# Side chains at an antibody interface with acyl carrier protein

The target is acyl carrier protein, a small protein that holds growing acyl chains during biosynthesis.

Target sequence: MERIAAWLHEKNPGLDGPIDVDEDLIEARLIDSMDFLEFIDLLEEISGDSIDLQDVTIDDFRTLGRVERRFLTAPGTAAAPAAAG

The binder is an antibody Fv with a heavy chain (HC) and a light chain (LC).

Starting design: VH: EVQLVQSGAEVKKPGASVKVSCKASGYTLTKYWTHWVRQAPGQGLEWIGGIYSARGTTKYRQKFQGRVTMTADTSTSTVYMELSSLRSEDTAVYYCARYQIGVDPDSIYFYLDVWGQGTLVTVSS VL: DVQVTQSPSSLSASVGDRVTITCRSSQSLTDNPASEGLSWYLHKPGKAPQLLIYEVSNRASGVPDRFSGSGSGTDFTLTISSLQPEDFATYYCMQTGYYPLTFGQGTKVEIK

In silico complex, binder last:
Amino acid sequence: MERIAAWLHEKNPGLDGPIDVDEDLIEARLIDSMDFLEFIDLLEEISGDSIDLQDVTIDDFRTLGRVERRFLTAPGTAAAPAAAG
Amino acid sequence: EVQLVQSGAEVKKPGASVKVSCKASGYTLTKYWTHWVRQAPGQGLEWIGGIYSARGTTKYRQKFQGRVTMTADTSTSTVYMELSSLRSEDTAVYYCARYQIGVDPDSIYFYLDVWGQGTLVTVSS
Amino acid sequence: DVQVTQSPSSLSASVGDRVTITCRSSQSLTDNPASEGLSWYLHKPGKAPQLLIYEVSNRASGVPDRFSGSGSGTDFTLTISSLQPEDFATYYCMQTGYYPLTFGQGTKVEIK
């Protein structure tokens, strides 16, 4: 998660402070068309798994919480990542 | 300024292979998928497959699976498509194109925004 | 495979006419699970295809206002509001909602 936040700050120099886990990254344009595949590549590197773009929707990337839940949580540990949403 | 430049026309015999190059300039190749589309004489456009240059990930249309190989050389900003076991039906103009991603609050969508000039591949006895 | 069917396969029209081309997908492109897109291309003999419209209705940079796109689900339309001499070409729609990516058969527009 910290690597994702660092990447978002790199792409958005005017962004100050921590990014709320529930902030809409798409509406705020913190992720845009020019950098989207780079973002996918970062997620694949962190998770160690491939992401098939035919299996995703925009909502999978809408917030840091959704990104973590969809891509960064090990299968079967449904443990409650918990609290976040 | 953004452009894709392809290698020149090729004439091949049945059973041979052809390797077409597609050099990108004016943009960072590793940020995009590059797709290949062909048009046989008197026919429409047919998608062959694509490659994501950053990782070498490929997707191929099933009819070409086993005969097509796509590779990227990021140091020269060039994508290659190799088609083997050529038949006369493979005679076509082959295009490379940049696969753009659009991201809006409601959707992720895709389109081919920049195309190469085309490479005629003729397969004849 | 998702099939995309264009209509008509060809047409003749005069300069200034309104031209409508339709594209029908065998599956809905707006429902899921893949991200969807329907785009339109212009193709002239001896030249590379040229993007006209992306995501159903957005004009690509430099594309004149006379070109517009609309539709949703399975039915999509490209409209040329006032046909110009340079609009002689074959037009293709392409769907990206599902692999393999598929084009319509093309619509040849002849001016005169």
């Amino acid at each position: 998660m910290e690597r994702i936040a660092a990447w978002l700050h790199e792409k958005n120099p005017g962004l100050d402070g921590p990014i709320d886990v529930d902030e809409d990254l798409i509406e705020a344009r913190l992720i845009d068309s020019m950098d989207f595949l780079e973002f996918i590549d970062l997620l694949e590197e962190i998770s160690g798994d491939s992401i098939d773009l035919q299996d995703v929707t925009i909502d999978d990337f809408r917030t840091l919480g959704r990104v973590e839940r969809r891509f960064l949580t090990a299968p079967g540990t449904a443990a409650a990542p918990a609290a976040a949403g | 300024e953004v452009q894709l430049v392809q290698s020149g026309a090729e004439v091949k015999k049945p059973g041979a292979s052809v390797k077409v190059s597609c050099k990108a300039s004016g943009y960072t190749l590793t940020k995009y998928w590059t797709h290949w589309v062909r048009q046989a004489p008197g026919q429409g456009l047919e998608w062959i497959g694509g490659i994501y240059s950053a990782r070498g990930t490929t997707k191929y249309r099933q009819k070409f699976q086993g005969r097509v190989t796509m590779t990227a050389d990021t140091s020269t900003s060039t994508v290659y498509m190799e088609l083997s076991s050529l038949r006369s039906e493979d005679t076509a103009v082959y295009y490379c194109a940049r696969y753009q991603i659009g991201v809006d609050p409601d959707s992720i969508y895709f389109y081919l925004d920049v195309w190469g000039q085309g490479t005629l591949v003729t397969v004849s006895s | 495979d998702v099939q995309v069917t264009q209509s008509p396969s060809s047409l003749s029209a005069s300069v200034g006419d309104r031209v409508t081309i339709t594209c029908r997908s065998s599956q809905s492109l707006t429902d899921n699970p893949a991200s969807e897109g329907l785009s339109w291309y212009l193709h002239k003999p001896g030249k590379a295809p040229q993007l006209l419209i992306y995501e159903v209705s957005n004009r690509a940079s430099g594309v004149p206002d006379r070109f517009s796109g609309s539709g949703s689900g399975t039915d999509f339309t490209l409209t040329i509001s006032s046909l110009q001499p340079e609009d002689f070409a074959t037009y293709y729609c392409m769907q990206t909602g599902y692999y393999p990516l598929t084009f319509g058969q093309g619509t040849k527009v002849e001016i005169k």

The site on the target combines hydrophobic helix residues (Ile26, Met34, Phe36, Leu37, Ile58, Phe61), charged residues such as Arg29, Asp35 and Asp41, and a loop running from Leu53 to Thr57. Binder residues carry the label HC or LC, and unlabelled residues belong to the target. Numbering is sequential along each chain.

Every statement about binding here comes from a prediction, and the structures too are computed rather than measured.

## The CDR-H3 loop and its neighbors

What happens with tyrosine in place of HC Trp33 and asparagine in place of LC Tyr99?

Result: Predicted affinity is about the same, so the start remains the working design. In CDR-H1, tyrosine rests against Leu37 as tryptophan does, suggesting that either aromatic ring can cover this leucine. In CDR-L3, the smaller asparagine gives up the packing against Gln54 and only grazes that residue and Asp52, at no evident net cost.

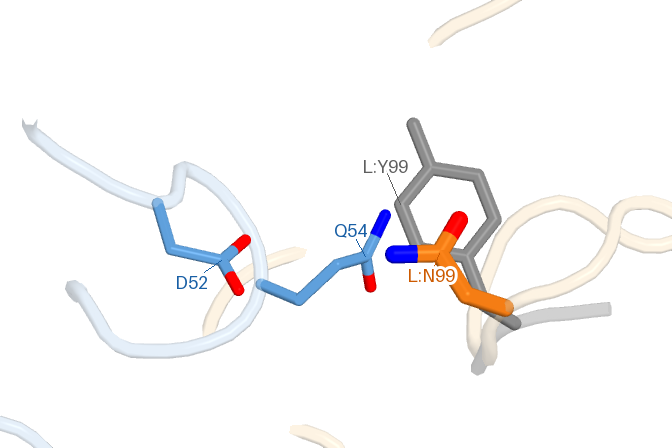
Asparagine (new side chain, orange) in place of LC Tyr99 (old side chain, gray), with target Asp52 and Gln54 in blue. Each close-up shows one of several predicted models, with close polar atoms joined by dashes; only those that persist from model to model count as bonds in the text.

How does a candidate fare with glycine in place of HC Pro105 and tyrosine in place of LC Gly97?

Result: It is predicted to bind worse and is set aside. HC Pro105 lies against Glu27 and makes a backbone hydrogen bond to Arg62, while LC Gly97 only brushes Gln54. The candidate has no reliable modelled pose, so a loosened CDR-H3 and crowding by the tyrosine are both only possibilities.

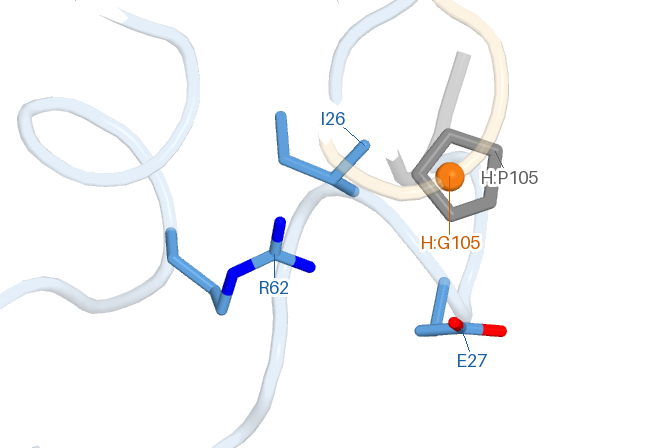
Glycine in place of HC Pro105, laid onto the working design's pose beside target Ile26, Glu27 and Arg62.

What follows from leucine in place of HC Ile101 and phenylalanine in place of LC Tyr99?

Result: Predicted affinity falls, and neither substitution is kept. The original residues pack against Leu37 and Gln54, respectively, and the new ones cannot be placed with confidence. One substitution moves a side-chain branch and the other removes a hydroxyl, and either could be responsible.

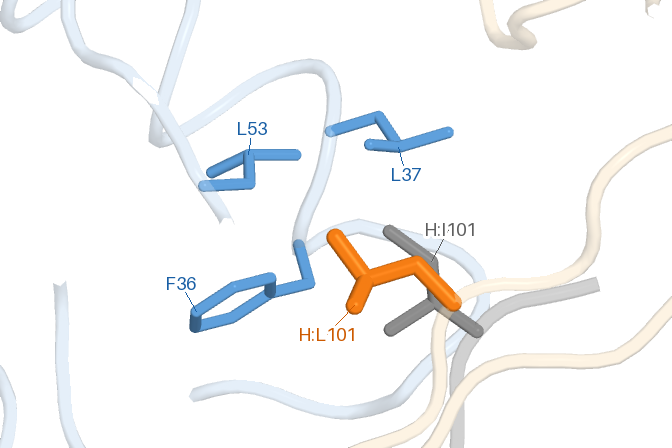
Leucine in place of HC Ile101, with target Phe36, Leu37 and Leu53.

What does glycine in place of HC Ser107 do?

Result: This candidate is predicted to bind more tightly and becomes the working design. Both residues merely graze Ile58, and the differences appear elsewhere. HC Ile101 gains packing against Leu53 and HC Pro105 against Ile26, while HC Lys59 loses its salt bridge to Asp52. Glycine allows backbone angles that other residues resist, so it may let CDR-H3 settle against the hydrophobic surface.

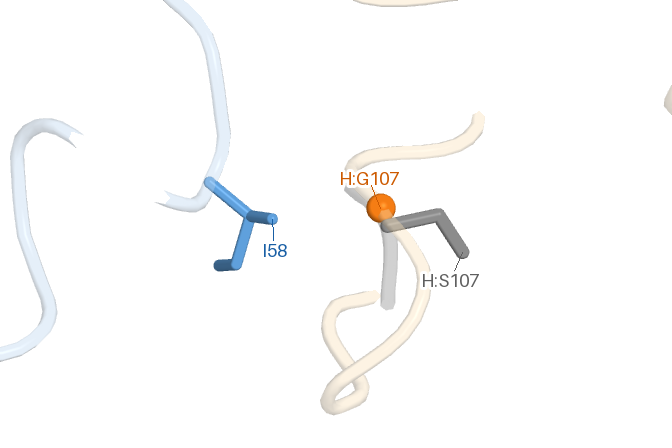
Glycine in place of HC Ser107, with target Ile58.

## The Leu37 helix and the rim of the site

What is the effect of phenylalanine in place of HC Tyr52 and glutamine in place of LC Pro33?

Result: By the model, the candidate is far less likely to bind, and it is dropped. HC Tyr52, in CDR-H2, packs against Leu37 and Asp41 and hydrogen bonds to the Leu37 backbone. LC Pro33, in CDR-L1, sits against Asp55. No dependable pose emerges for the replacements. Phenylalanine lacks the hydrogen-bonding hydroxyl and glutamine lacks proline's rigidity, but their effects cannot be separated.

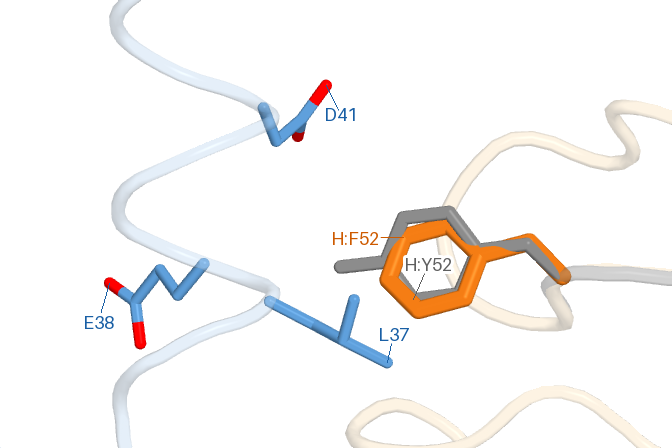
Phenylalanine in place of HC Tyr52, laid onto the working design's pose beside target Leu37, Glu38 and Asp41.

How do isoleucine in place of HC Asp104 and leucine in place of LC Asn32 affect the design?

Result: The candidate is predicted to bind more weakly, so the working design stands. Like aspartate, isoleucine only skims Ile26 and Ile58, and its hydrophobic surface finds little to cover. The leucine loses asparagine's faint contact with Gln54. HC Val103 gains packing against Ser33, but HC Ile101 loses it with Leu53 and LC Pro33 with Asp55. A poorer fit along that target loop may explain the decline.

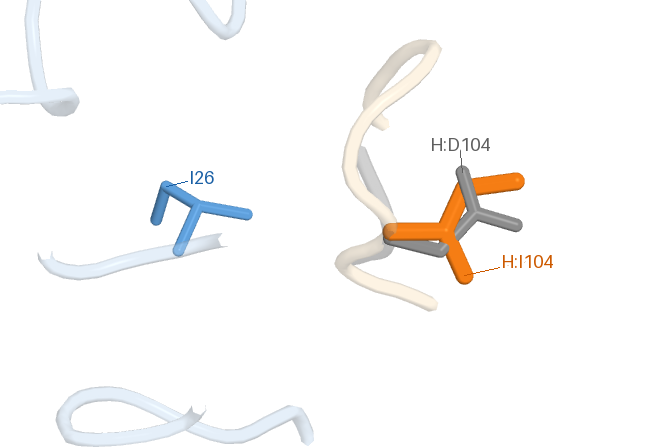
Isoleucine in place of HC Asp104, with target Ile26.

What happens with glycine in place of HC Tyr52?

Result: Predicted affinity falls steeply, and the tyrosine stays. The candidate cannot be positioned reliably, but glycine has no side chain to reproduce the packing against Leu37 and Asp41 or the hydrogen bond. This single substitution shows that the tyrosine matters to the prediction, without distinguishing ring from hydroxyl.

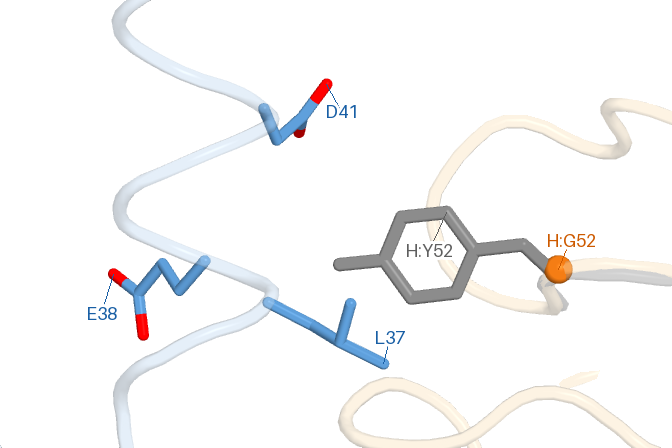
Glycine in place of HC Tyr52, laid onto the working design's pose beside target Leu37, Glu38 and Asp41.

What comes of threonine in place of HC Asp104 and proline in place of LC Gly97?

Result: Predicted binding is essentially unchanged, and the pair is not carried forward. Each new residue keeps its predecessor's glancing contacts, threonine with Ile26 and Ile58 and proline with Gln54. HC Val103 gains packing against Ser33 while HC Ile101 loses it with Leu53, changes that may offset each other.

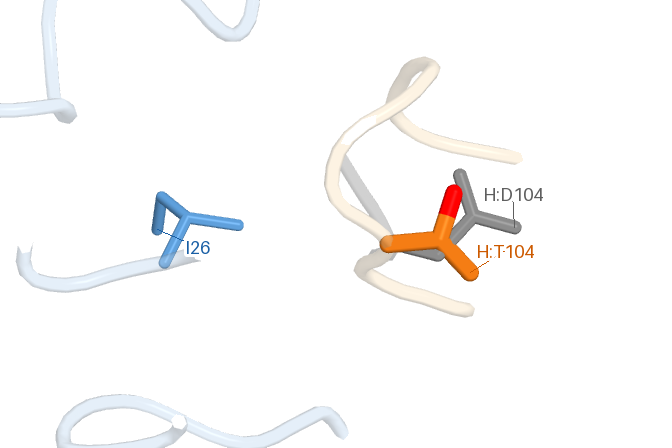
Threonine in place of HC Asp104, with target Ile26.

How does the design respond to glutamate in place of HC Asp104 and phenylalanine in place of LC Tyr98?

Result: Predicted affinity rises, and both substitutions enter the working design. Where aspartate only brushes Ile26 and Ile58, glutamate, one methylene longer, forms a salt bridge with Arg29. Either ring at LC position 98 scarcely meets Gln54. HC Val103 also gains packing against Ser33, and HC Pro105 loses it with Ile26. The salt bridge is a plausible cause, though this pair alone cannot establish that.

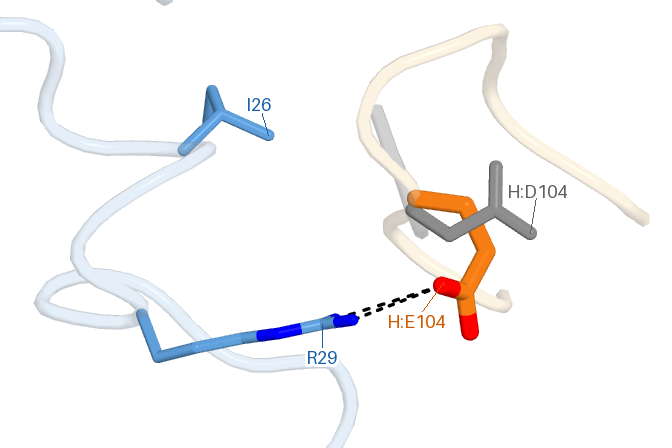
Glutamate in place of HC Asp104, with target Ile26 and Arg29.

What does aspartate in place of LC Gly97 do?

Result: Predicted affinity holds about level, and glycine is retained. In the current working design, LC Gly97 makes a backbone hydrogen bond to Gln54, whereas aspartate only grazes that residue. This bond appears to contribute little.

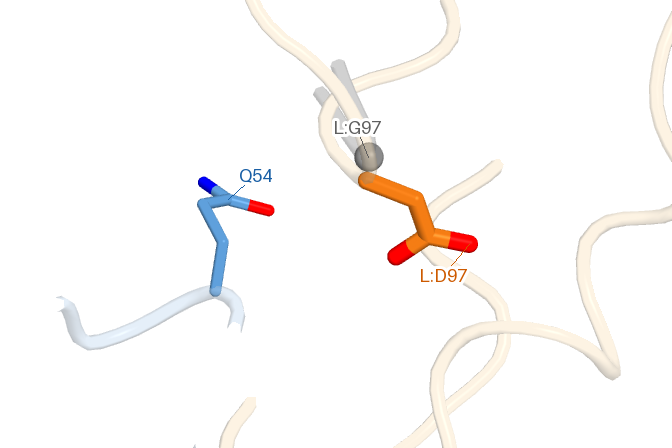
Aspartate in place of LC Gly97, with target Gln54.

What is the effect of aspartate in place of HC Glu104?

Result: This candidate is predicted to bind worse, so glutamate stays. The Arg29 salt bridge disappears, leaving faint contacts with Ile26 and Ile58, although HC Pro105 regains its packing against Ile26. Because LC Phe98 remains, the comparison isolates the benefit of glutamate. The two acids carry the same charge, so reach probably makes the difference.

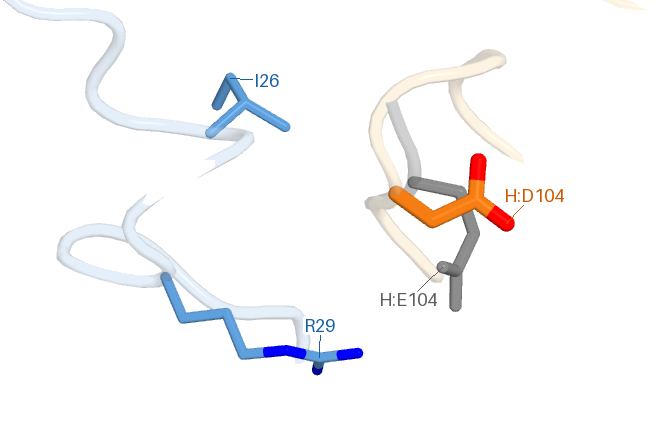
Aspartate in place of HC Glu104, with target Ile26 and Arg29.

## Around Phe36 and Ile58

How does a candidate fare with valine in place of HC Ile101 and serine in place of LC Tyr99?

Result: It is predicted to bind far more weakly and is discarded. Valine still packs against Phe36 and Leu37, as isoleucine does in the working design, while serine keeps only a trace of tyrosine's contact with Gln54. The contacts do not explain so large a drop, especially as the earlier candidate with asparagine at LC position 99 loses similar packing and holds level.

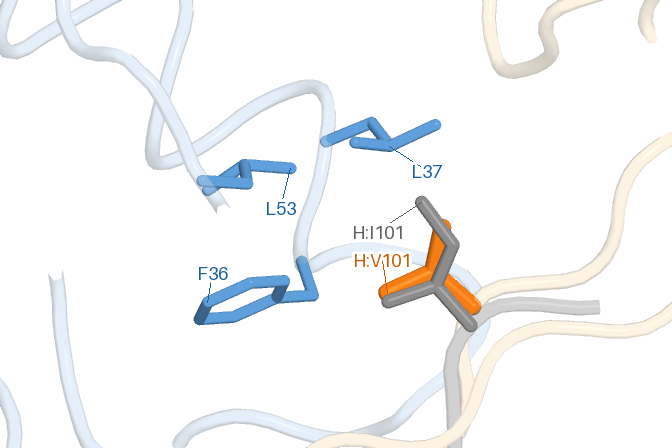
Valine in place of HC Ile101, with target Phe36, Leu37 and Leu53.

What happens with alanine in place of HC Ile101?

Result: Binding becomes much less likely, by the model, and isoleucine is kept. There is no trustworthy pose, but a lone methyl group could hardly cover Phe36 and Leu37 as isoleucine does. The leucine and valine candidates hint that exact shape matters too, though each carries a second substitution.

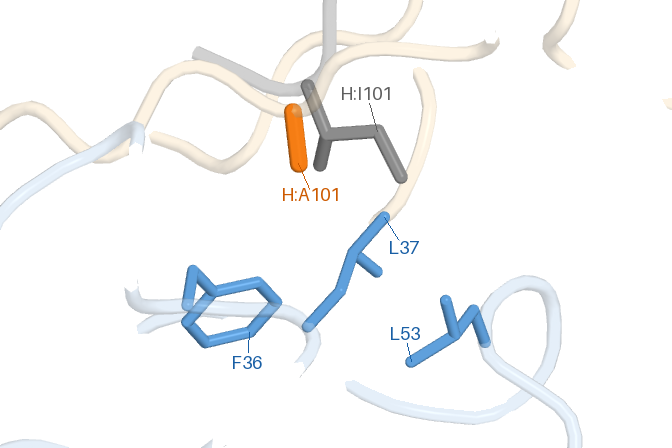
Alanine in place of HC Ile101, with target Phe36, Leu37 and Leu53.

What follows from valine in place of HC Lys31 and tyrosine in place of HC Ile108?

Result: Predicted affinity falls sharply, and neither is adopted. HC Lys31 forms a salt bridge with Asp35 and lies against Met34, despite the nearby positive charge of Lys11. HC Ile108 nestles among Phe36, Ile58 and Phe61. Valine cannot make the salt bridge, and tyrosine may be too bulky for that cluster, but the pose is uncertain and neither effect is isolated.

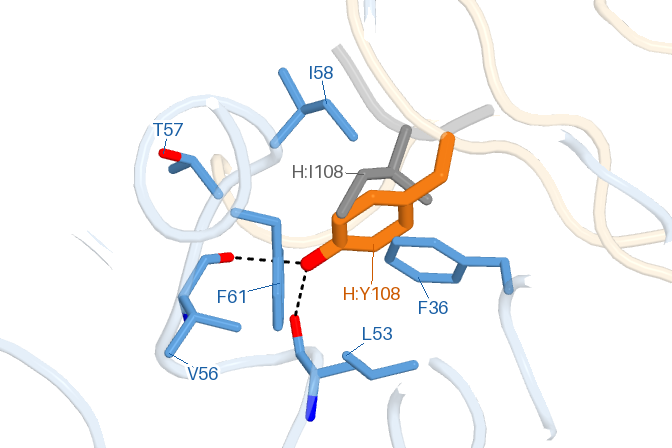
Tyrosine in place of HC Ile108, with target residues including Phe36, Ile58 and Phe61.

What does leucine in place of HC Gly102 do?

Result: The candidate is predicted to bind better and takes over as the working design. Leucine, like glycine, makes only slight contact with Ser33, while elsewhere LC Pro33 gains packing against Val56. The local contacts do not explain the gain, which might reflect a change in how the loops sit.

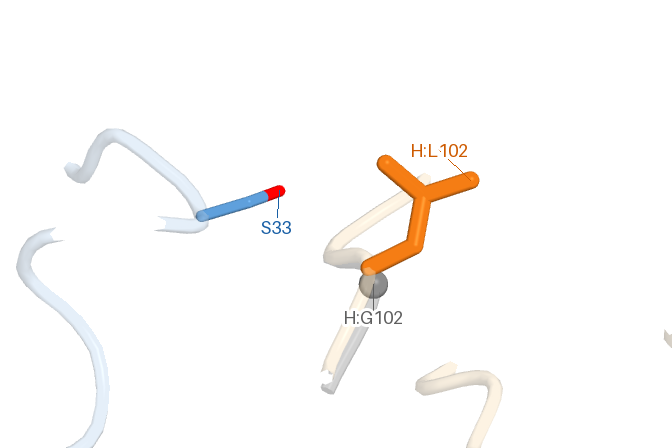
Leucine in place of HC Gly102, with target Ser33.

How does the design respond to proline in place of HC Gly107?

Result: It is predicted to bind far worse, and glycine remains. Glycine hardly touches Ile58, yet the proline candidate yields no reliable pose. Proline tightly restricts the backbone, so the preference for glycine over both serine and proline suggests that CDR-H3 needs conformational freedom here.

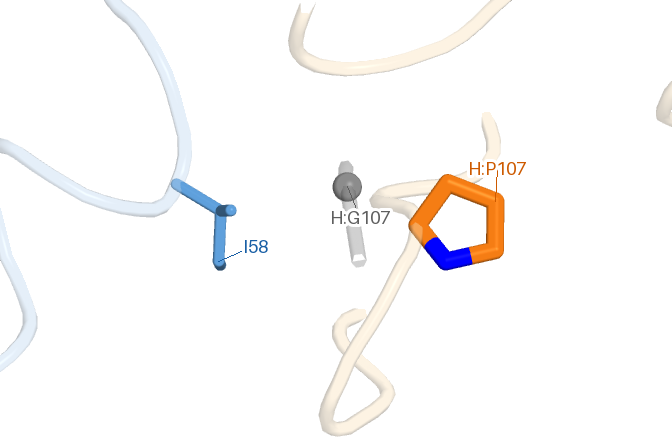
Proline in place of HC Gly107, with target Ile58.

## The whole interface

The best design has leucine in place of HC Gly102, glutamate in place of HC Asp104, glycine in place of HC Ser107 and phenylalanine in place of LC Tyr98, though the phenylalanine has no demonstrated benefit of its own. It is predicted to bind far better than the start, with a confidently modelled interface.

Final design: VH: EVQLVQSGAEVKKPGASVKVSCKASGYTLTKYWTHWVRQAPGQGLEWIGGIYSARGTTKYRQKFQGRVTMTADTSTSTVYMELSSLRSEDTAVYYCARYQILVEPDGIYFYLDVWGQGTLVTVSS VL: DVQVTQSPSSLSASVGDRVTITCRSSQSLTDNPASEGLSWYLHKPGKAPQLLIYEVSNRASGVPDRFSGSGSGTDFTLTISSLQPEDFATYYCMQTGFYPLTFGQGTKVEIK

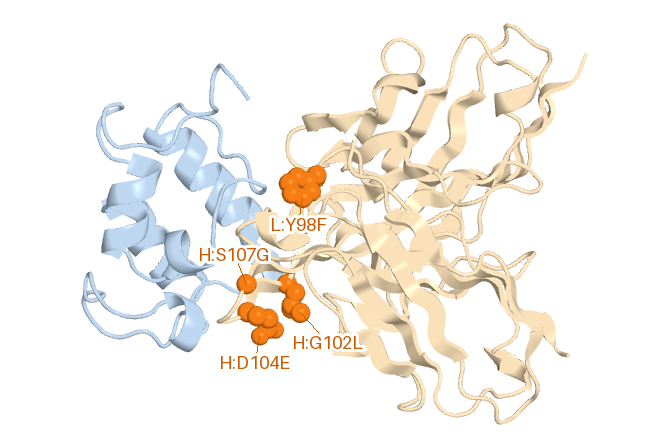
The whole final complex, with the target pale blue, the binder pale orange and the side chains that differ from the start as orange spheres.

The predictions favor a hydrophobic CDR-H3 over the target's helices, with HC Ile101 against Phe36 and Leu37 and HC Ile108 among Phe36, Ile58 and Phe61. HC Val103 and HC Phe110 extend this surface, though neither is varied. Within the same loop, the model prefers leucine at HC position 102, glycine at HC position 107, and an acid long enough to reach Arg29 at HC position 104.

Around that core, the favored design keeps HC Tyr52, which covers Leu37 and now hydrogen bonds to Asp41, along with an aromatic ring at HC position 33 and HC Lys31 opposite Asp35. LC Pro33, Ala34, Thr96 and Tyr99 hold the target loop from Gln54 to Thr57 through packing and backbone hydrogen bonds.

The clearest things to avoid are glycine at HC position 52, alanine at HC position 101, the shorter acid at HC position 104 and proline at HC position 107. Paired substitutions also suggest caution about reshaping HC Ile101, enlarging HC Ile108, or giving up HC Lys31, HC Pro105 or LC Pro33.